Interviewer: The target is an HxlR family transcriptional regulator from Streptomyces: MAKGSTMTRGRARDTEVCGVTAAIAVIDGKWKTALLWLLESGPHRPAELRRRLPGLSEKVLTQALREMAEDGLVHREVYDVLPLKTEYSLTDVGRELSELLGPVSDWGHRRLERLSGDRVAP

The starting binder is a nanobody, numbered sequentially along its chain: QVQLVESGGGLVQSGDSLRLSCTASGRISNFFFVGWYRQAPGKRRELVADILKGAEPYYADSVKGRFTISRDNTKDTVYLQMNSLKPEDTAVYYCNAQRGPFGPDYWGKGTQVTVSS

Structure prediction before any mutation:
């Protein structure tokens, strides 16, 4: 019946009971939220993503994109041209998640302001 | 609360150049993203060029080699130099600045660029 794919992913994150934990698990790590944000503007080639995110190595990018594709957030398109052209774009599911991150970002920015002490310049 | 005001649009001939300016009412030098979008009638708004904090300027394929984005942090102004304009570049051009990924962001009201053949 089951092919085991969903259990393996759930095993790594152990998130099957809580929806919030499950959502966080698909964007964990340093780069996935930034990649979602970049892809909101349209398809990108891997080299473009690296240029736009200094410090992101090819190996780390490749792994992050693979995981995001496995989680259904991005679509990888390969074009039949020379040289080979590969682009990543958001799926409908990925775009839905990306939109939900706006309010989360608002909350996070308010927190960062409190921690920096920005409330005070008498 | 940053206000963005675009200027420099107009009607030009194919092959001409234009320089757009976007002036912010507040400090945008440390924003994560500053950039230009455009929207032609009946089409989705599309990214044209941007500068992410710490990164080299980025350009959409359709404008690469012809357009140059730059910024002057002392004036809180972002520029878009548009060379070798084509009728396909006709659109309303919008300036956008974002404090971080997923906002908060600020938009100008846009400036019309029309390129006749």
């Amino acid at each position: 019946m089951a092919k085991g794919s969903t259990m393996t992913r759930g095993r790594a994150r152990d998130t099957e009971v809580c929806g919030v934990t499950a959502a966080i698990a698909v964007i964990d790590g340093k780069w996935k939220t930034a990649l979602l944000w970049l892809l909101e503007s349209g398809p990108h080639r891997p080299a473009e993503l690296r240029r736009r995110l200094p410090g992101l190595s090819e190996k780390v990018l490749t792994q992050a994109l693979r995981e995001m594709a496995e989680d259904g957030l991005v679509h990888r398109e390969v074009y039949d041209v020379l040289p080979l052209k590969t682009e990543y774009s958001l799926t409908d599911v990925g775009r839905e998640l990306s939109e939900l991150l706006g309010p989360v970002s608002d909350w996070g920015h308010r927190r960062l302001e409190r921690l920096s002490g920005d409330r005070v310049a008498p | 609360q940053v206000q963005l005001v675009e200027s420099g649009g107009g009607l030009v001939q194919s092959g001409d150049s234009l320089r757009l300016s976007c002036t912010a009412s507040g400090r945008i030098s440390n924003f994560f993203f500053v950039g230009w979008y455009r929207q032609a009638p009946g089409k989705r708004r599309e990214l044209v060029a941007d500068i992410l904090k710490g990164a080299e300027p980025y350009y959409a394929d359709s404008v690469k080699g012809r357009f140059t984005i730059s910024r002057d942090n002392t004036k809180d102004t972002v520029y878009l130099q548009m060379n070798s304009l084509k009728p396909e570049d006709t659109a309303v051009y919008y300036c956008n600045a974002q404090r971080g990924p997923f906002g908060p962001d600020y938009w100008g009201k846009g400036t019309q660029v029309t390129v006749s053949s």

Where does it sit?

Designer: On a mostly helical surface that includes target W37, R52 and S105. The binder's CDR1 lies against W37, CDR2 covers R52, and CDR3 reaches from W37 to the helix carrying S105. Every structure and binding effect here is a computational prediction, not a measurement.

Interviewer: Is the binder variant F102M an improvement over the start?

Designer: No, it's predicted to be a large step backward. In CDR3, F102 nestles among target T33, L36, W37, E40, S98 and L101. With methionine, no reliable pose emerges, suggesting that a flexible chain cannot replace the ring.

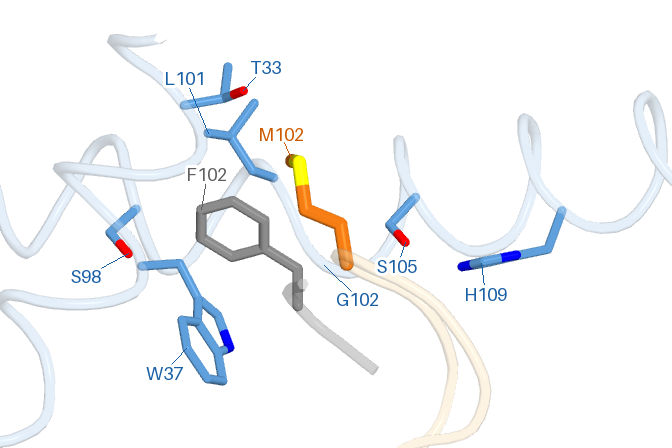
F102M overlaid on the earlier pose, with the old side chain gray, the new one orange, and target residues including T33, W37 and L101 blue. Dashes in these pictures mark polar contacts in a single prediction; the discussion ignores those that don't recur across predictions.

Interviewer: How would F33L change engagement with the target?

Designer: It leaves predicted engagement about unchanged. Leucine touches target W37 from CDR1 as phenylalanine does, though two contacts elsewhere drop away. The starting design remains the parent, meaning the best so far.

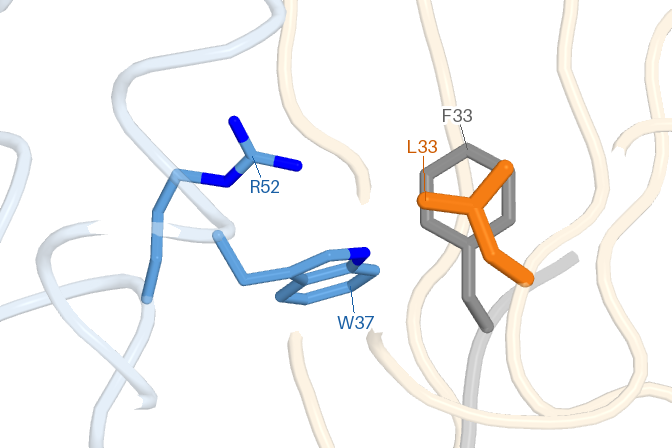
F33L beside target W37 and R52.

Interviewer: F33R with A55L would impair recognition. True?

Designer: Not true; recognition is predicted to improve, and this becomes the parent. R33 still meets target W37, and L55 in CDR2 still meets target R52 and P54. Leucine may cover that patch more fully, but neither substitution can be credited alone.

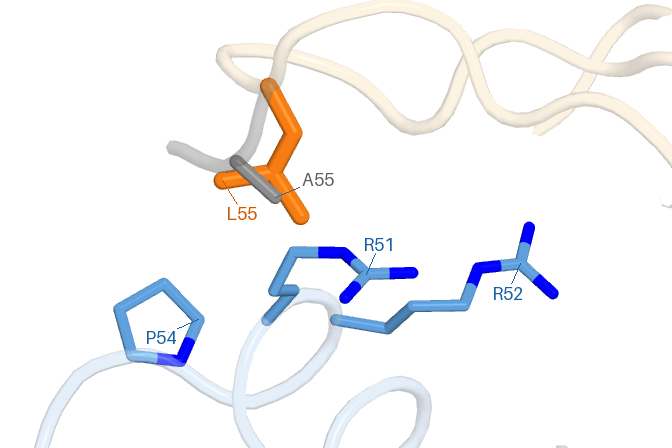
A55L beside target R51, R52 and P54.

Interviewer: Is N30D worth it?

Designer: Probably, yes. A gain in binding is predicted, so D30 is carried forward. Neither residue at this CDR1 position holds a steady contact with the target, so contacts don't explain the gain.

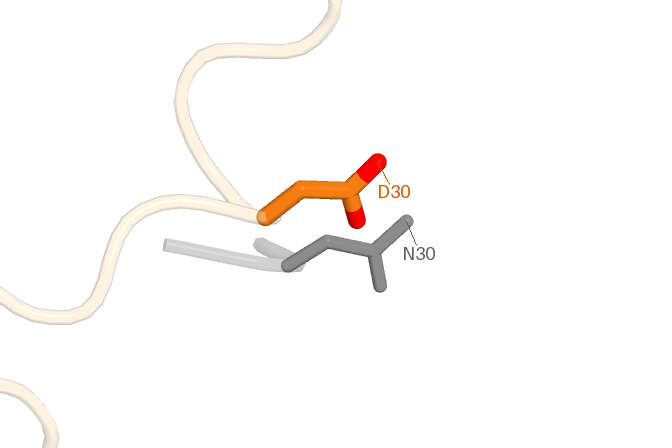
N30D, with no target residue close enough to draw.

Interviewer: Does L52I improve on the parent?

Designer: No, it's a predicted step backward. Both side chains reach target W37 and R52 from CDR2. Isoleucine branches nearer the backbone and may fit less comfortably between them.

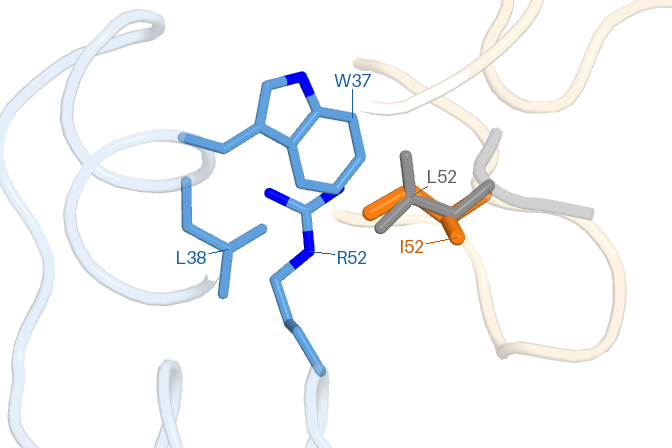
L52I beside target W37, L38 and R52.

Interviewer: What would P101V do to engagement?

Designer: Modelled engagement stays level, and proline stays. Valine keeps this CDR3 position against target W37 but loses the backbone hydrogen bond to target S105, which therefore seems dispensable.

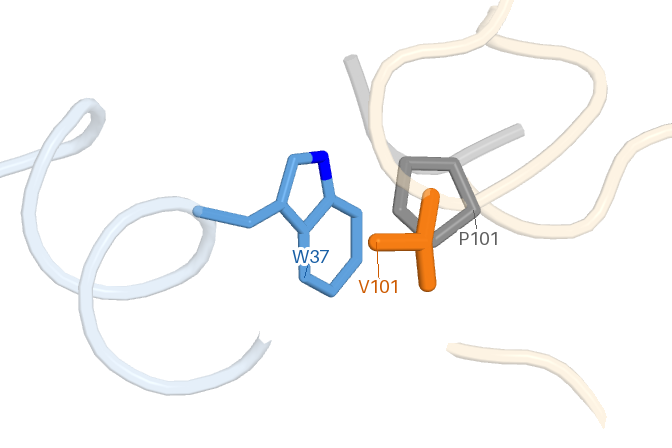
P101V beside target W37.

Interviewer: Would Y58W with P101K impair recognition?

Designer: No, predicted recognition holds steady, and neither is kept. In CDR2, W58 retains tyrosine's contacts with target E48 and R52, including the hydrogen bond to E48, but loses H44. K101 preserves proline's contacts with target W37 and S105.

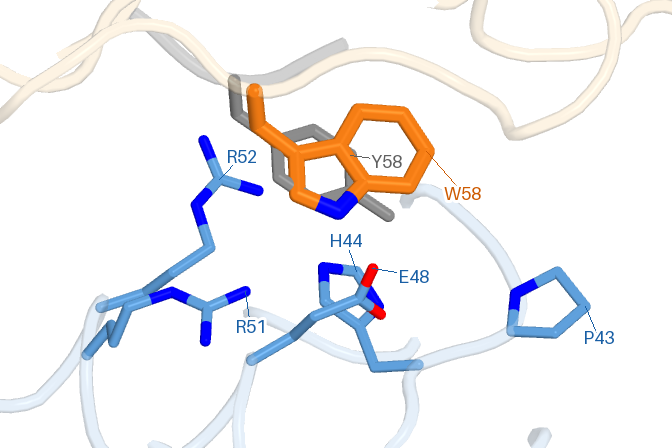
Y58W beside target H44, E48 and R52.

Interviewer: I'm thinking about D50G. Worth it?

Designer: Probably not; binding is predicted to fall sharply. D50 in CDR2 forms a salt bridge with target R52. Glycine has no side chain to offer that arginine, which may be why the variant cannot be placed with confidence.

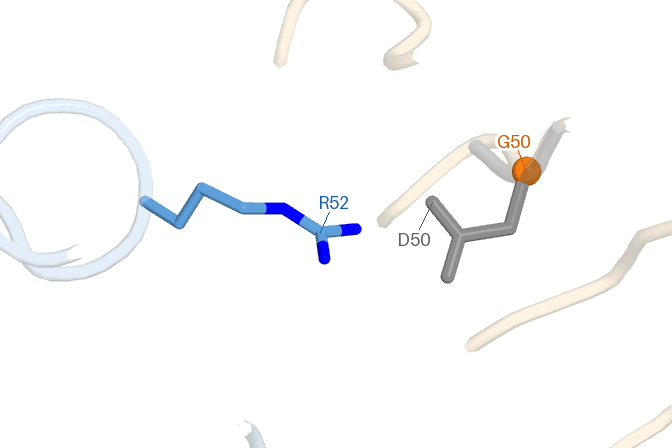
D50G overlaid on the earlier pose, beside target R52.

Interviewer: Is D50E an improvement over the parent?

Designer: No, it's a large predicted setback, again without a dependable pose. Glutamate keeps the charge but is one carbon longer, so pairing with target R52 probably depends on geometry too.

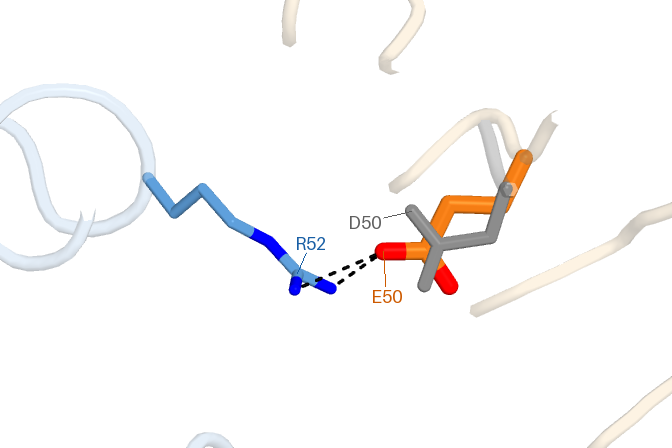
D50E beside target R52.

Interviewer: How would Y58G change engagement?

Designer: It greatly weakens predicted engagement. The parent's Y58 lies against target H44, E48 and R52 and hydrogen-bonds to E48. With glycine the pose becomes uncertain. Since the variant containing tryptophan holds level, a broad ring seems important here.

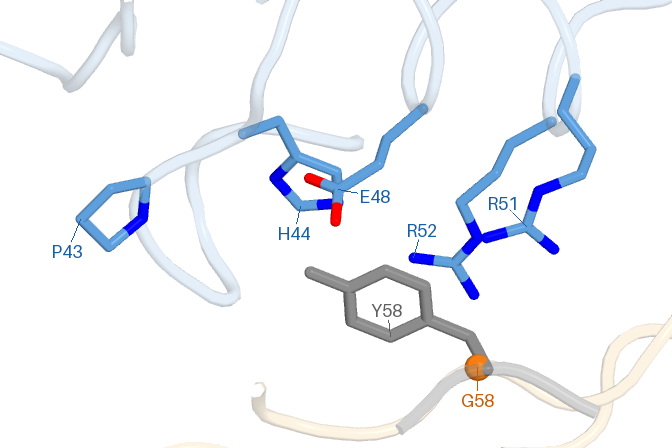
Y58G overlaid on the earlier pose, beside target H44, E48 and R52.

Interviewer: G100Y would impair recognition. True?

Designer: Not true; computed recognition improves, and Y100 joins the parent. Glycine only grazes target W37, whereas tyrosine rests on target S105, D106 and H109 and hydrogen-bonds to D106. CDR3 apparently gains a wider hold on that helix.

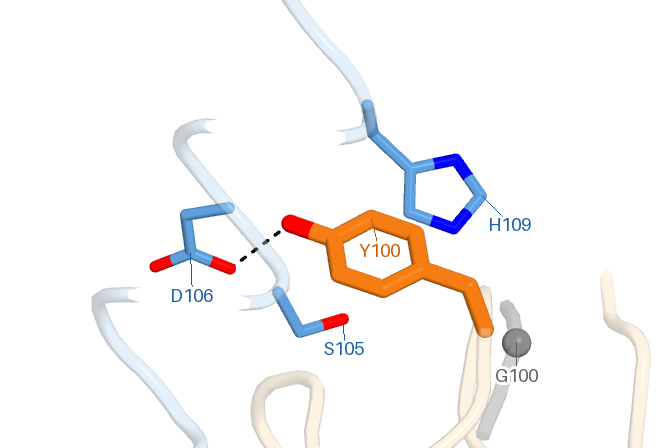
G100Y beside target S105, D106 and H109.

Interviewer: Is F32Y worth making?

Designer: Not for binding; no change is expected, so F32 stays. Either ring leans on target W37 from CDR1, and the hydroxyl finds no target partner. Binder Q98 gains packing against W37 without evident benefit.

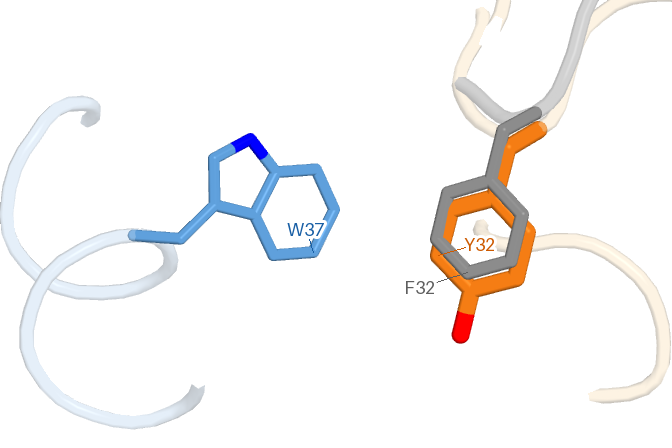
F32Y beside target W37.

Interviewer: Does D50Q with Y100L beat the parent?

Designer: No, it's predicted to be on par, and isn't kept. Q50 trades the salt bridge for hydrogen bonds to target S41 and R52. L100 still touches target D106 and H109, but loses S105 and the hydrogen bond to D106.

Elsewhere, binder R33 gains a salt bridge with target E40, while binder D61 loses one with target K85. Gains and losses may cancel, but in this combination position 50 manages without a charge.

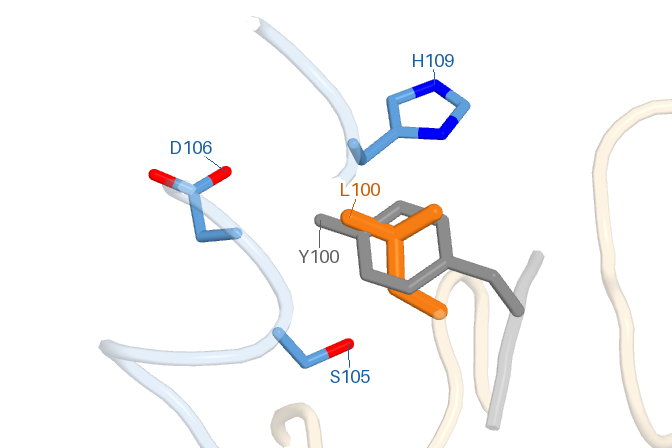
Y100L beside target S105, D106 and H109.

Interviewer: How would L52R with Q98R affect engagement?

Designer: They weaken it severely in the prediction. In the parent, L52 contacts target W37 and R52, and Q98 in CDR3 hydrogen-bonds to W37. The variant has no trustworthy pose. Crowding or repulsion from target R52 is plausible, but the blame can't be assigned to either substitution.

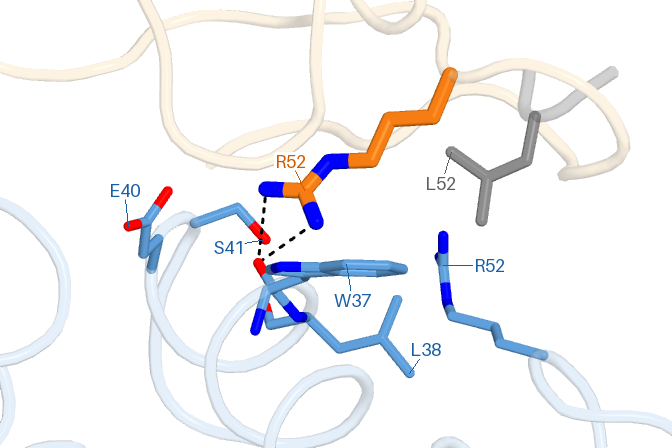
Binder L52R beside target W37, E40, S41 and R52.

Interviewer: L52F would impair recognition. Is that so?

Designer: No, recognition is expected to stay steady, so leucine remains. Phenylalanine keeps target W37 and R52 and adds L38. Binder R33, L55 and D61 lose contacts, perhaps offsetting the extra packing.

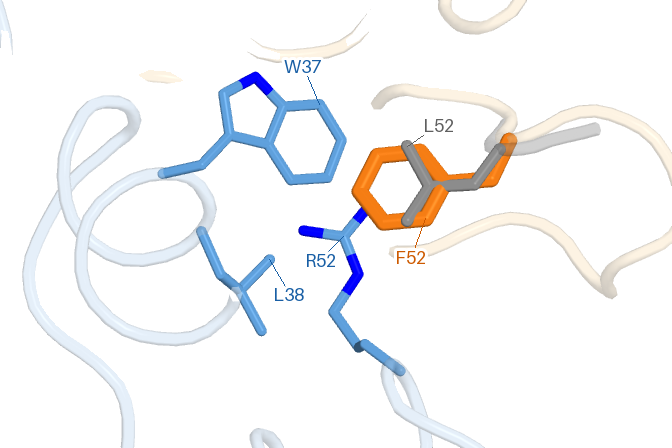
L52F beside target W37, L38 and R52.

Interviewer: Would P101Q be worthwhile?

Designer: Not for binding; no change is predicted, and it isn't kept. Like proline, glutamine touches target W37 and bonds through its backbone to target S105. Side-chain identity seems to matter little here.

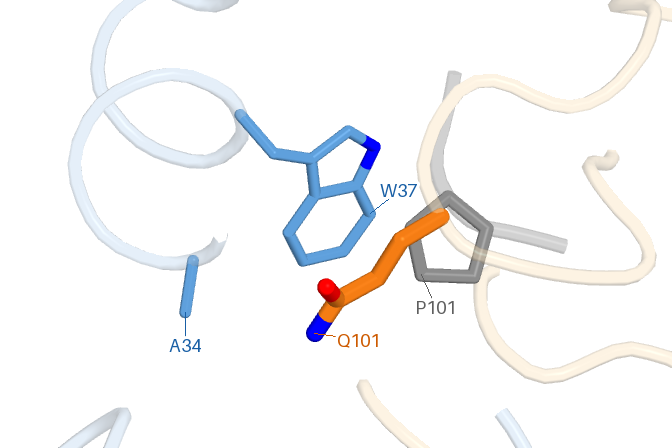
P101Q beside target A34 and W37.

Interviewer: Is L55M an improvement?

Designer: No, it's modelled as on par, so L55 stays. Both cover target R52 and P54, and their similar size and hydrophobicity probably make them interchangeable.

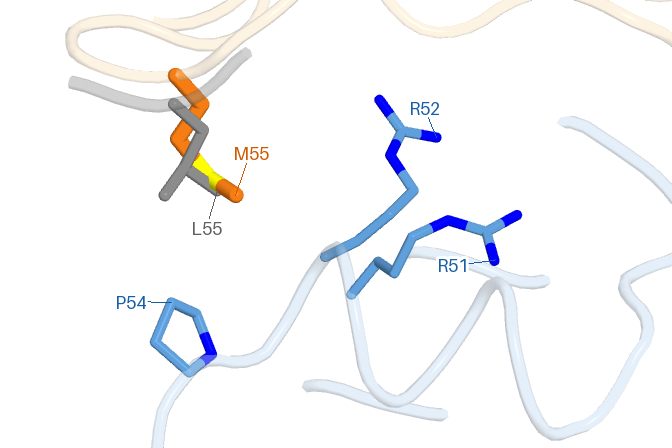
L55M beside target R51, R52 and P54.

Interviewer: How would F102W change engagement?

Designer: It weakens predicted engagement. Tryptophan keeps target T33, W37 and L101, reaches G102 and S105, and hydrogen-bonds to E40 and S98. However, it loses target L36, and binder Y100 loses target S105. The larger ring probably sits differently, at a cost that the new bonds don't repay.

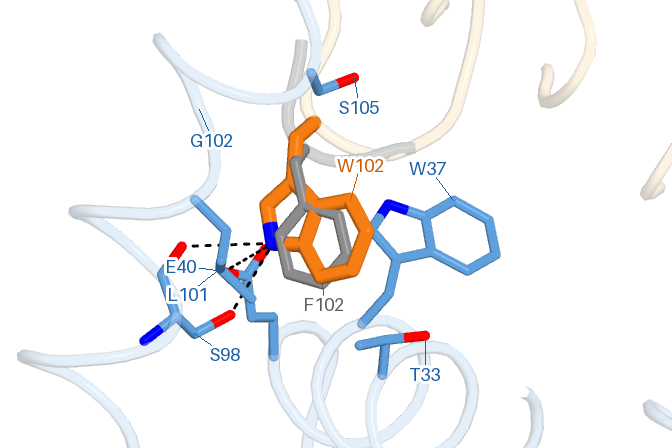
F102W beside target T33, W37, E40, S98 and L101.

Interviewer: Which design is best overall?

Designer: The one carrying N30D, F33R, A55L and G100Y, which has a confidently modelled interface and is predicted to bind far better than the start: QVQLVESGGGLVQSGDSLRLSCTASGRISDFFRVGWYRQAPGKRRELVADILKGLEPYYADSVKGRFTISRDNTKDTVYLQMNSLKPEDTAVYYCNAQRYPFGPDYWGKGTQVTVSS

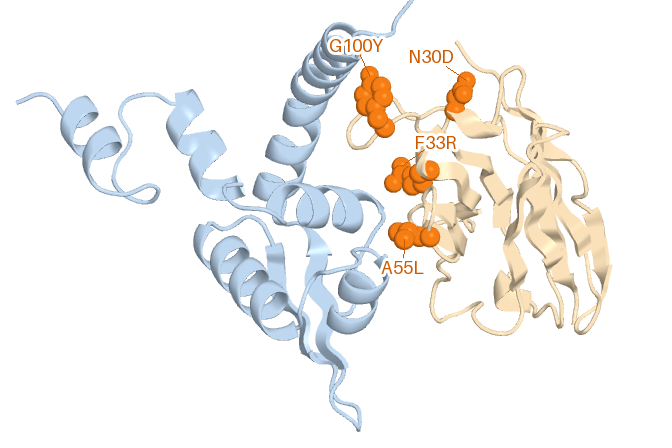
The final complex, with the target pale blue, the binder pale orange and the substituted side chains as orange spheres.

Interviewer: What does this target want from a binder?

Designer: The predictions favor close packing around target W37 and R52. On the binder, that means phenylalanine at 102, a large aromatic at 58, and leucine or phenylalanine at 52. Target R52 also appears to want a polar partner at binder position 50: aspartate, or glutamine when accompanied by Y100L.

Tyrosine at binder position 100 extends the interface to target D106. Binder R33 and L55 are favored as a pair, and D30 helps for reasons the contacts don't show. Positions 32, 33, 55 and 101 tolerate some variety.

The predictions argue against glycine at 50 or 58, glutamate at 50, isoleucine at 52, methionine or tryptophan at 102, and arginines at 52 and 98 together. Where the interface is most sensitive, similar chemistry seems insufficient unless the shape also fits.